# Antibody variants against an acyl carrier protein

The target is an acyl carrier protein from Pseudomonadota.

Target sequence: MSSMEQQVIKMVAEQLSINESRVTPDAAFIEDLGADSLDKVELVMNLEQAFGIKVKDEDGEKVSTIQDVYDLIRSHMPPLAA

Starting Fv, with its heavy chain (HC) and light chain (LC) each numbered sequentially: VH: QVQLVQSGAEVKKPGSSVKVSCKASGGTIRNLLISWVRQAPGQGLEWMGWIDPSDGETNYAQKFQGRVIITADESSNTAYMELNSLKSEDTAVYYCAKLFLRKRSPGRPLIWGLFHIWGQGTMVTVSS VL: DIVLTQTPLSLPVSLGDQASISCRSSQSPVDSDGKPYVHWYLQKPGQSPKLLIYKTSERYSGVPDRFSGSGSGTDFTLKISRVEAEDLGVYFCSQLDPSLILTFGAGTKLELK

The predicted pose of the binder on its target:
């Protein structure tokens, strides 16, 4: 598990006040983790700040699972070896 | 889910002060922007101010500047609103609410904010 | 400061009617790139306000699809396609200005004829 994934798990668990063990890649924010639509907006804002990325509102709205978050971050991060 | 639970109703005399508490559960108050909104009987909603408990920053509505003090105590997970020099016009239900705030940034120029989690309200009656 | 003007202040209806509530913003500050959003709340008797619509047109979690919001210019509208008994109460609009001042409309009471 990457350091990015570990950081995301901690951020999600803290924001939703749930155990990190519930934050699995296939977990859906609304259906599985009890988030509402504003929790998703807040999460995307926190991710932008933590990872230095800018996410279009339409892309943030498509996020459904924790795996979607990993994919979103990877698609927006510059390569480290540059 | 965060819940906000407020202290009980109060009856006060003009010229006195009141301090209403707002305890957070299911979350840490340091991570919440806490706002206070009041509603006089039969009247609308009136924003009073908010606090960021992480650094103690406050923003007060002009009408209440100088009379209201909003504080937070991380150790008790509780925010407070103190209103001084009470008048009969201050008779109202006082609500605390979590302020959801989307701040402006280079990629998101529009600021917006709302209240989606509210306390149950505290009736404060000011009578002579 | 923004002033939010709601009309009507009282809206008598029969169950099953369509209802429409207006909120007009006096202005937005010059440093905004877009129009401020309006948010809508319902306050039922003896209860705290509850969020219905945010960002002018987005339904909050759990809000039935008979509620819809829209806006153009400084004019914003909340519509209820078919009023039910649980919809009765007072509706408030709100805005945040860039100076971080929060403003509510005076409210619209939705009540039975």
């Amino acid at each position: 598990m990457s350091s990015m994934e570990q950081q995301v798990i901690k951020m999600v668990a803290e924001q939703l006040s749930i155990n990190e063990s519930r934050v699995t890649p296939d977990a859906a924010f609304i259906e599985d983790l009890g988030a509402d639509s504003l929790d998703k907006v807040e999460l995307v804002m926190n991710l932008e700040q933590a990872f230095g990325i800018k996410v279009k509102d339409e892309d943030g709205e498509k996020v459904s699972t924790i795996q979607d978050v990993y994919d979103l971050i990877r698609s927006h991060m510059p390569p480290l070896a540059a | 889910q965060v819940q906000l639970v407020q202290s009980g109703a109060e009856v006060k005399k003009p010229g006195s002060s009141v301090k209403v508490s707002c305890k957070a559960s299911g979350g840490t108050i340091r991570n919440l922007l806490i706002s206070w909104v009041r509603q006089a009987p039969g009247q609308g909603l009136e924003w009073m101010g908010w606090i960021d408990p992480s650094d103690g920053e406050t923003n007060y509505a002009q009408k209440f500047q100088g009379r209201v003090i909003i504080t937070a105590d991380e150790s008790s997970n509780t925010a407070y609103m103190e209103l001084n020099s009470l008048k009969s016009e201050d008779t109202a239900v006082y609500y605390c609410a979590k302020l959801f705030l989307r701040k402006r940034s280079p990629g998101r120029p529009l600021i917006w904010g709302l209240f989606h989690i509210w306390g149950q309200g505290t009736m404060v009656t000011v009578s002579s | 400061d923004i002033v939010l003007t709601q009309t009507p202040l009282s809206l008598p209806v029969s169950l099953g009617d369509q209802a429409s509530i207006s909120c007009r913003s006096s202005q937005s500050p010059v440093d905004s790139d877009g129009k401020p959003y309006v948010h809508w709340y319902l306050q039922k008797p003896g209860q705290s306000p509850k969020l219905l619509i945010y960002k002018t047109s987005e339904r909050y979690s759990g809000v039935p699809d008979r509620f819809s919001g829209s806006g153009s210019g400084t004019d914003f509208t909340l519509k209820i396609s078919r009023v039910e008994a649980e919809d009765l109460g007072v509706y408030f609009c709100s805005q945040l200005d860039p100076s971080l001042i929060l403003t509510f409309g005076a409210g619209t009471k939705l009540e039975l004829k």

All structures and changes in binding described here come from computation, not experiment.

## CDR-H3 and CDR-L2

The first variant is HC R102→S + P106→G + H116→R. HC R102 rests against target M45, P106 grazes target K54, and H116 lies on target L38. Computed binding is about unchanged, so the starting design remains the parent sequence. HC R116 forms salt bridges with target D36, D39 and E42, but S102 only brushes M45, and HC R108 loses its bonds to target E48, V55 and D57. The gains and losses may cancel.

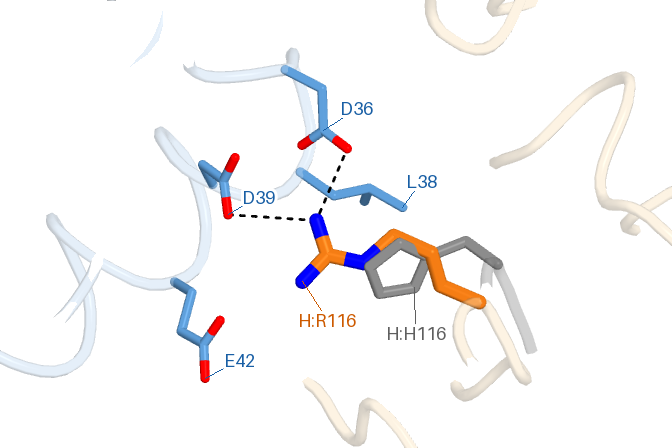
HC H116→R near target D36, L38, D39 and E42, with the old side chain gray, the new one orange and target residues blue. The close-ups each come from a single predicted structure, whose polar contacts are dashed; only those that persist from model to model count as bonds in the text.

Next comes HC R108→N + LC Y60→F + LC S61→E. HC R108 pairs with target E48 and D57 and hydrogen-bonds to the V55 backbone. LC Y60 bonds to target D36 and contacts L38, while LC S61 touches D36 and bonds to the S37 backbone. This combination is predicted to improve binding and becomes the parent sequence.

HC N108 settles against target D57, which gains a salt bridge from HC R102. LC F60 keeps the packing without the hydrogen bond. LC E61 adds packing and a further hydrogen bond at target S37, which may outweigh its closeness to the like-charged D36. No single mutation can be credited from this result.

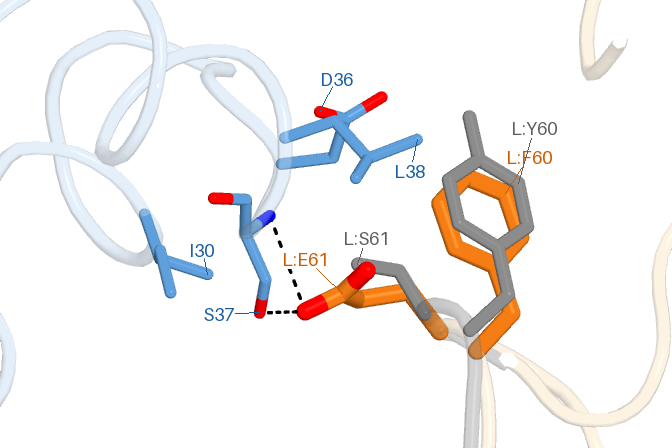
LC S61→E and Y60→F beside target I30, D36, S37 and L38.

HC P106→W + N108→Y puts aromatic rings at positions that contact target K54 and D57, respectively. The variant ranks level with the parent sequence and is not kept. HC W106 extends to target V55, Y108 finds no lasting partner, and the salt bridge to target D57 passes from HC R102 to R104. This loop appears able to trade contacts with little net effect.

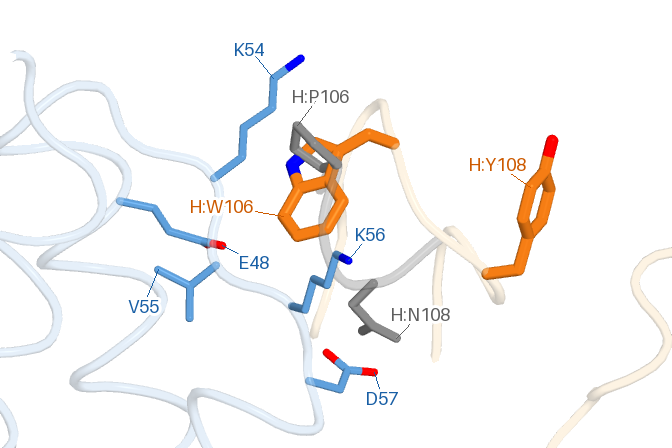
HC P106→W and N108→Y with target E48, K54, V55, K56 and D57.

## Around target S37 and L38

HC F100→E replaces a ring that lies across target L38, V41 and E42. Computed binding goes down sharply, and the parent sequence stays. No reliable bound arrangement emerges, so the new contacts are unknown. A carboxylate would plausibly be a poor fit against nonpolar side chains and next to the negative E42.

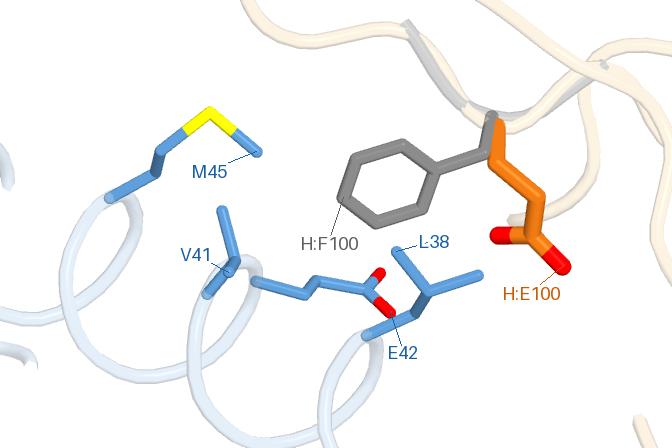
HC F100→E overlaid on the parent's pose, with target L38, V41, E42 and M45.

LC E61→N removes the charge near target D36, shortening a side chain that packs against D36 and S37 and hydrogen-bonds to S37. It scores below the parent sequence and is dropped. Asparagine retains the hydrogen bonds but no longer packs against S37. Glutamate's reach may therefore matter more than the apparent repulsion.

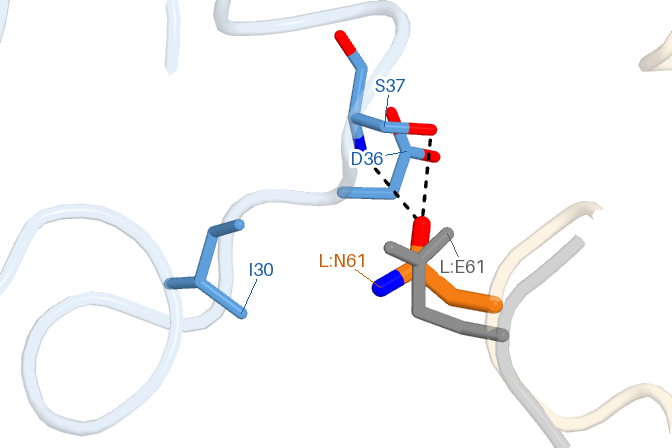
LC E61→N beside target I30, D36 and S37.

HC N108→R + LC F60→Y restores two starting residues, where N108 touches target D57 and F60 touches target D36 and L38. The reversion is predicted to impair binding and is set aside. HC R108 regains its salt bridge to target E48, and LC Y60 its hydrogen bond to D36, so polar contacts alone do not explain the ranking. At least one of HC N108 and LC F60 seems to benefit the parent sequence.

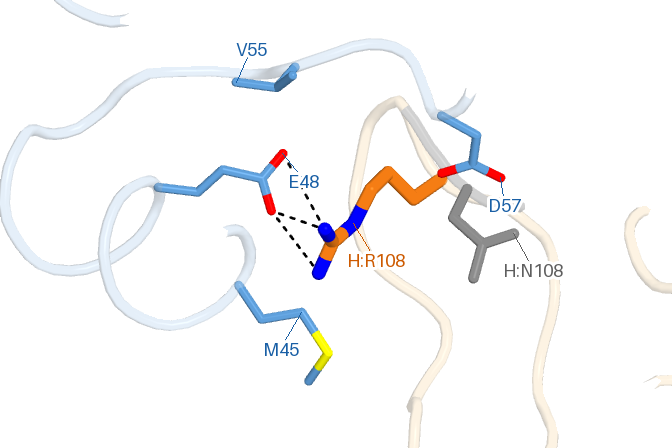
HC N108→R with target M45, E48, V55 and D57.

In HC F100→Y + L101→E + P106→R, the outgoing phenylalanine covers target L38, V41 and E42, the leucine skims target M45, and the proline meets target K54. The variant ranks far worse and is discarded. Its placement on the target is uncertain. A hydroxyl and an acid near the nonpolar patch could be costly, as could an arginine near K54, but their effects cannot be separated.

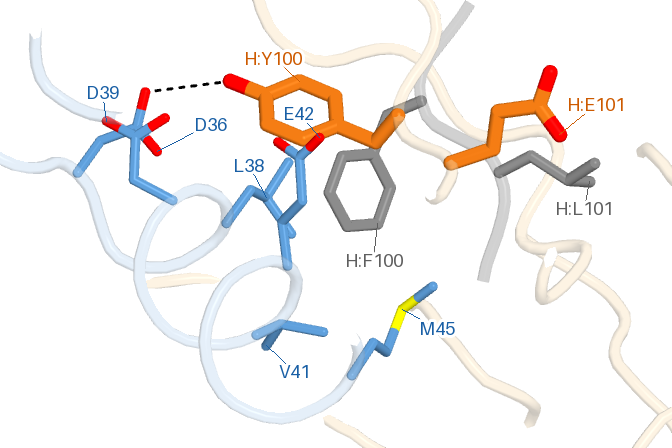
HC F100→Y and L101→E near target D36, L38, D39, V41, E42 and M45.

HC S105→A + LC E61→L makes two polar positions nonpolar. HC S105 has only a glancing contact with target E48, whereas LC E61 packs against and bonds to target S37. The pair is predicted to destabilize the complex severely, leaving the parent sequence in place. The model finds no dependable binding geometry. Leucine cannot make glutamate's side-chain hydrogen bonds, a likely cost, although the alanine may contribute too.

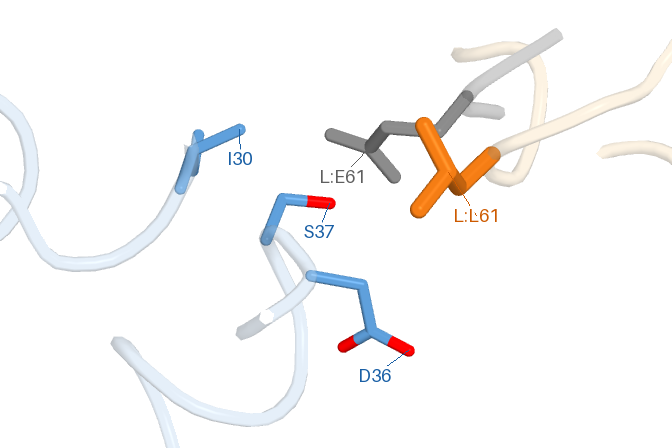
LC E61→L beside target I30, D36 and S37.

## The light-chain framework and nearby loops

HC L101→I + LC Y54→W alters a residue at the fringe of target M45 and a framework residue resting on target L38. Computed binding goes up, and both mutations enter the parent sequence. HC I101 remains peripheral, while LC W54 spans target S37, L38 and V41. Elsewhere, HC F100 reaches target M45, HC L114 meets L38, and HC N108 meets K56. Broader coverage by the indole is a plausible explanation, though neither mutation is tested alone.

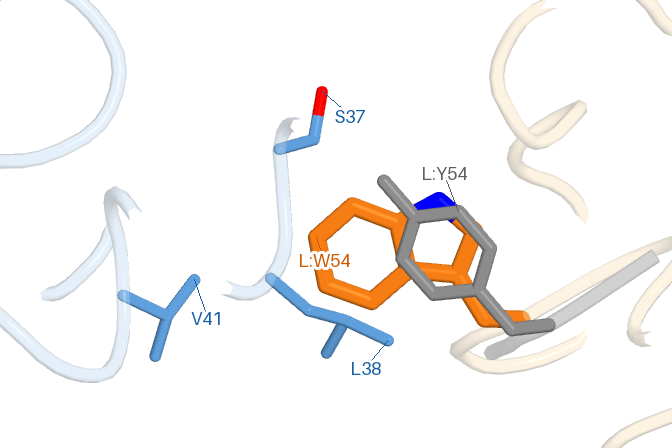
LC Y54→W against target S37, L38 and V41.

HC N108→Q lengthens a residue that now hydrogen-bonds to the backbone of target V55 and D57 and packs against K56 and D57. Predicted binding hardly moves, so asparagine stays. Glutamine keeps only a faint contact with D57. Those backbone bonds may add little overall, perhaps because water can satisfy the same groups.

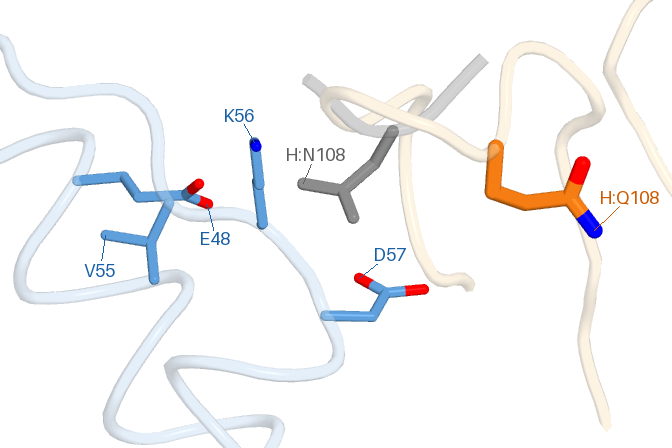
HC N108→Q with target E48, V55, K56 and D57.

The next variant is HC P106→K + HC H116→R + LC F60→W. HC P106 leans on target K54, while HC H116 and LC F60 both contact target D36 and L38, with the histidine also hydrogen-bonding to D36. It scores below the parent sequence and is not adopted. HC R116 forms a salt bridge with D36, and K106 scarcely reaches K54. LC W60 adds contact with target S37 as LC E61 loses its packing there, suggesting that these neighbors compete for space.

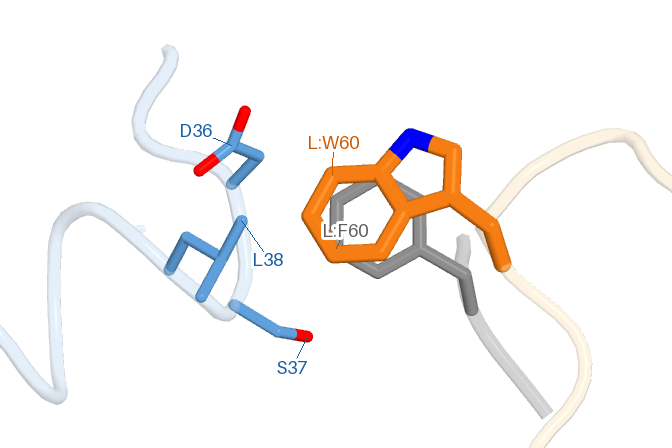
LC F60→W against target D36, S37 and L38.

HC F100→R + S105→R introduces positive charges in place of the ring on target L38, V41, E42 and M45 and the serine at the edge of target E48. Computed binding falls steeply, and the parent sequence is retained. No trustworthy complex is obtained. Although the target is acidic, HC 100 faces largely nonpolar atoms, where burying a charge is probably expensive. The second arginine may share the blame.

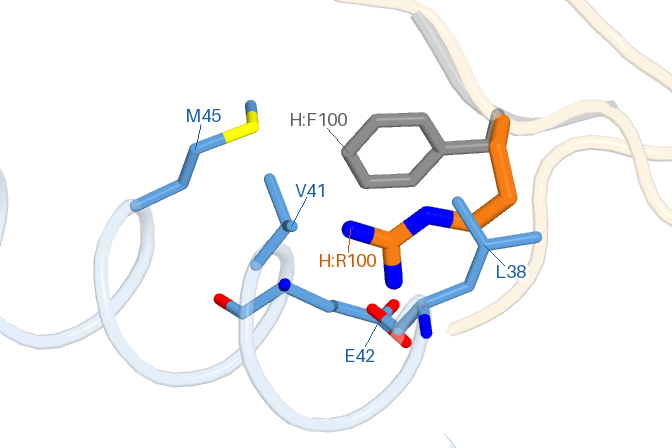
HC F100→R overlaid on the parent's pose, with target L38, V41, E42 and M45.

## CDR-H1 and the neighboring loops

HC G26→T + S105→T changes a glycine whose backbone bonds to target S17 and the serine that skims target E48. The variant scores about the same as the parent sequence and is not carried forward. Both threonines make only slight contact. The backbone of HC G27 takes over the bond to S17, and HC Q1 gains a backbone bond to target L16, so this edge seems adaptable.

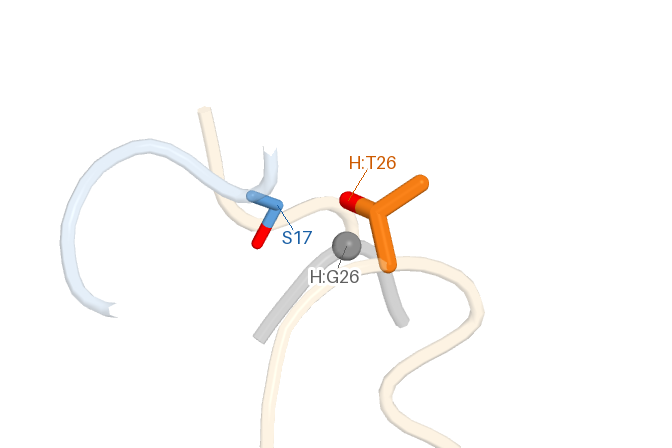
HC G26→T beside target S17.

LC E61→F substitutes a ring for the glutamate that touches target D36 and bonds to S37. It is predicted to destabilize the complex, and glutamate is kept. The ring packs against target I30 and D36 but gives up the S37 interactions, while HC N108 loses contact with target K56. As with asparagine, a less complete hold on S37 may be the cost.

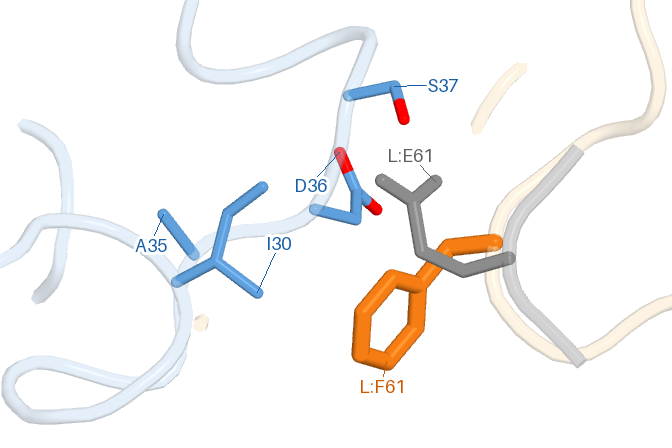
LC E61→F near target I30, A35, D36 and S37.

## The target helix from L38 to M45

HC F100→I exchanges the ring on target L38, V41, E42 and M45 for a branched aliphatic side chain. This variant ranks better and becomes the parent sequence. Isoleucine contacts only L38 and E42, so the contacts do not account for the gain. It keeps the position hydrophobic and may fit more comfortably or favor the loop's bound shape.

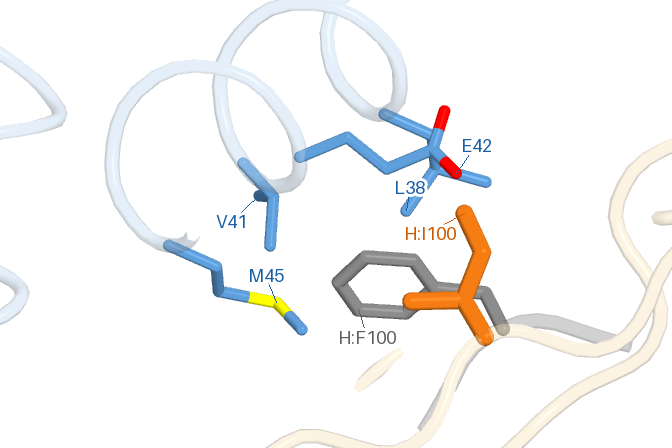
HC F100→I with target L38, V41, E42 and M45.

HC I100→G + S105→Y removes the side chain on target L38 and E42 and enlarges a serine that now brushes target K54. The change is predicted to impair binding greatly and is rejected. The model cannot place the antibody with confidence. Glycine would leave a gap and loosen the loop, though the tyrosine could also interfere.

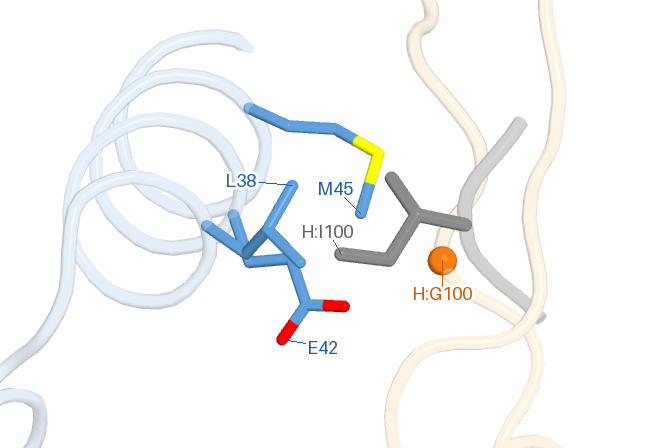
HC I100→G near target L38, E42 and M45.

HC L114→F + LC K55→H changes a leucine resting on target L38 and a lysine that forms salt bridges with target D57 and E61. The pair scores far below the parent sequence and is not kept. HC F114 still meets L38 and HC W112 gains target M45, but LC H55 has no persistent contact. HC I100 also leaves L38, and HC R102 loses its bonds to target V55 and D57. Shorter and mostly uncharged, histidine is probably a poor substitute for lysine, and the added ring may crowd the packing around L38.

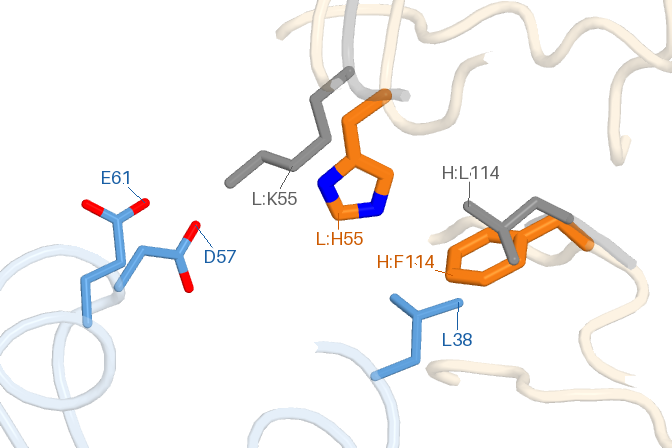
HC L114→F and LC K55→H with target L38, D57 and E61.

## What the predictions favor

The best design carries HC F100→I + L101→I + R108→N and LC Y54→W + Y60→F + S61→E. It ranks far better than the start, with a confidently modelled interface.

Its sequence is: VH: QVQLVQSGAEVKKPGSSVKVSCKASGGTIRNLLISWVRQAPGQGLEWMGWIDPSDGETNYAQKFQGRVIITADESSNTAYMELNSLKSEDTAVYYCAKLIIRKRSPGNPLIWGLFHIWGQGTMVTVSS VL: DIVLTQTPLSLPVSLGDQASISCRSSQSPVDSDGKPYVHWYLQKPGQSPKLLIWKTSERFEGVPDRFSGSGSGTDFTLKISRVEAEDLGVYFCSQLDPSLILTFGAGTKLELK

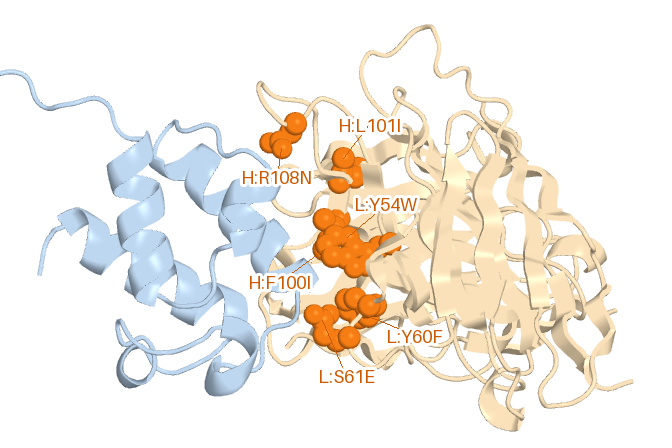
The whole final complex, with the target pale blue, the antibody pale orange and side chains that differ from the start as orange spheres.

The predictions favor a hydrophobic cluster around target L38, built from HC I100, W112 and L114 and LC W54 and F60, with the tryptophans also covering target V41. At HC 100, isoleucine outranks phenylalanine. Glutamate is poorly tolerated there, as are the combinations containing arginine, tyrosine or glycine.

Polar partners surround this cluster. LC 61 favors glutamate over asparagine or phenylalanine, apparently because it both packs against and hydrogen-bonds to target S37. HC H116 bonds to target D36. Basic side chains meet the target's acids: HC K98 pairs with E42, HC R102 with E48 and D57, and LC K55 with D57 and E61.

HC 26, 106 and 108 appear more forgiving, and extra positive charge brings no predicted gain in the combinations tried. The predictions argue against placing charge or leaving a cavity at HC 100, loosening the contact with target S37, and combining a bulkier HC 114 with the loss of the LC K55 salt bridges.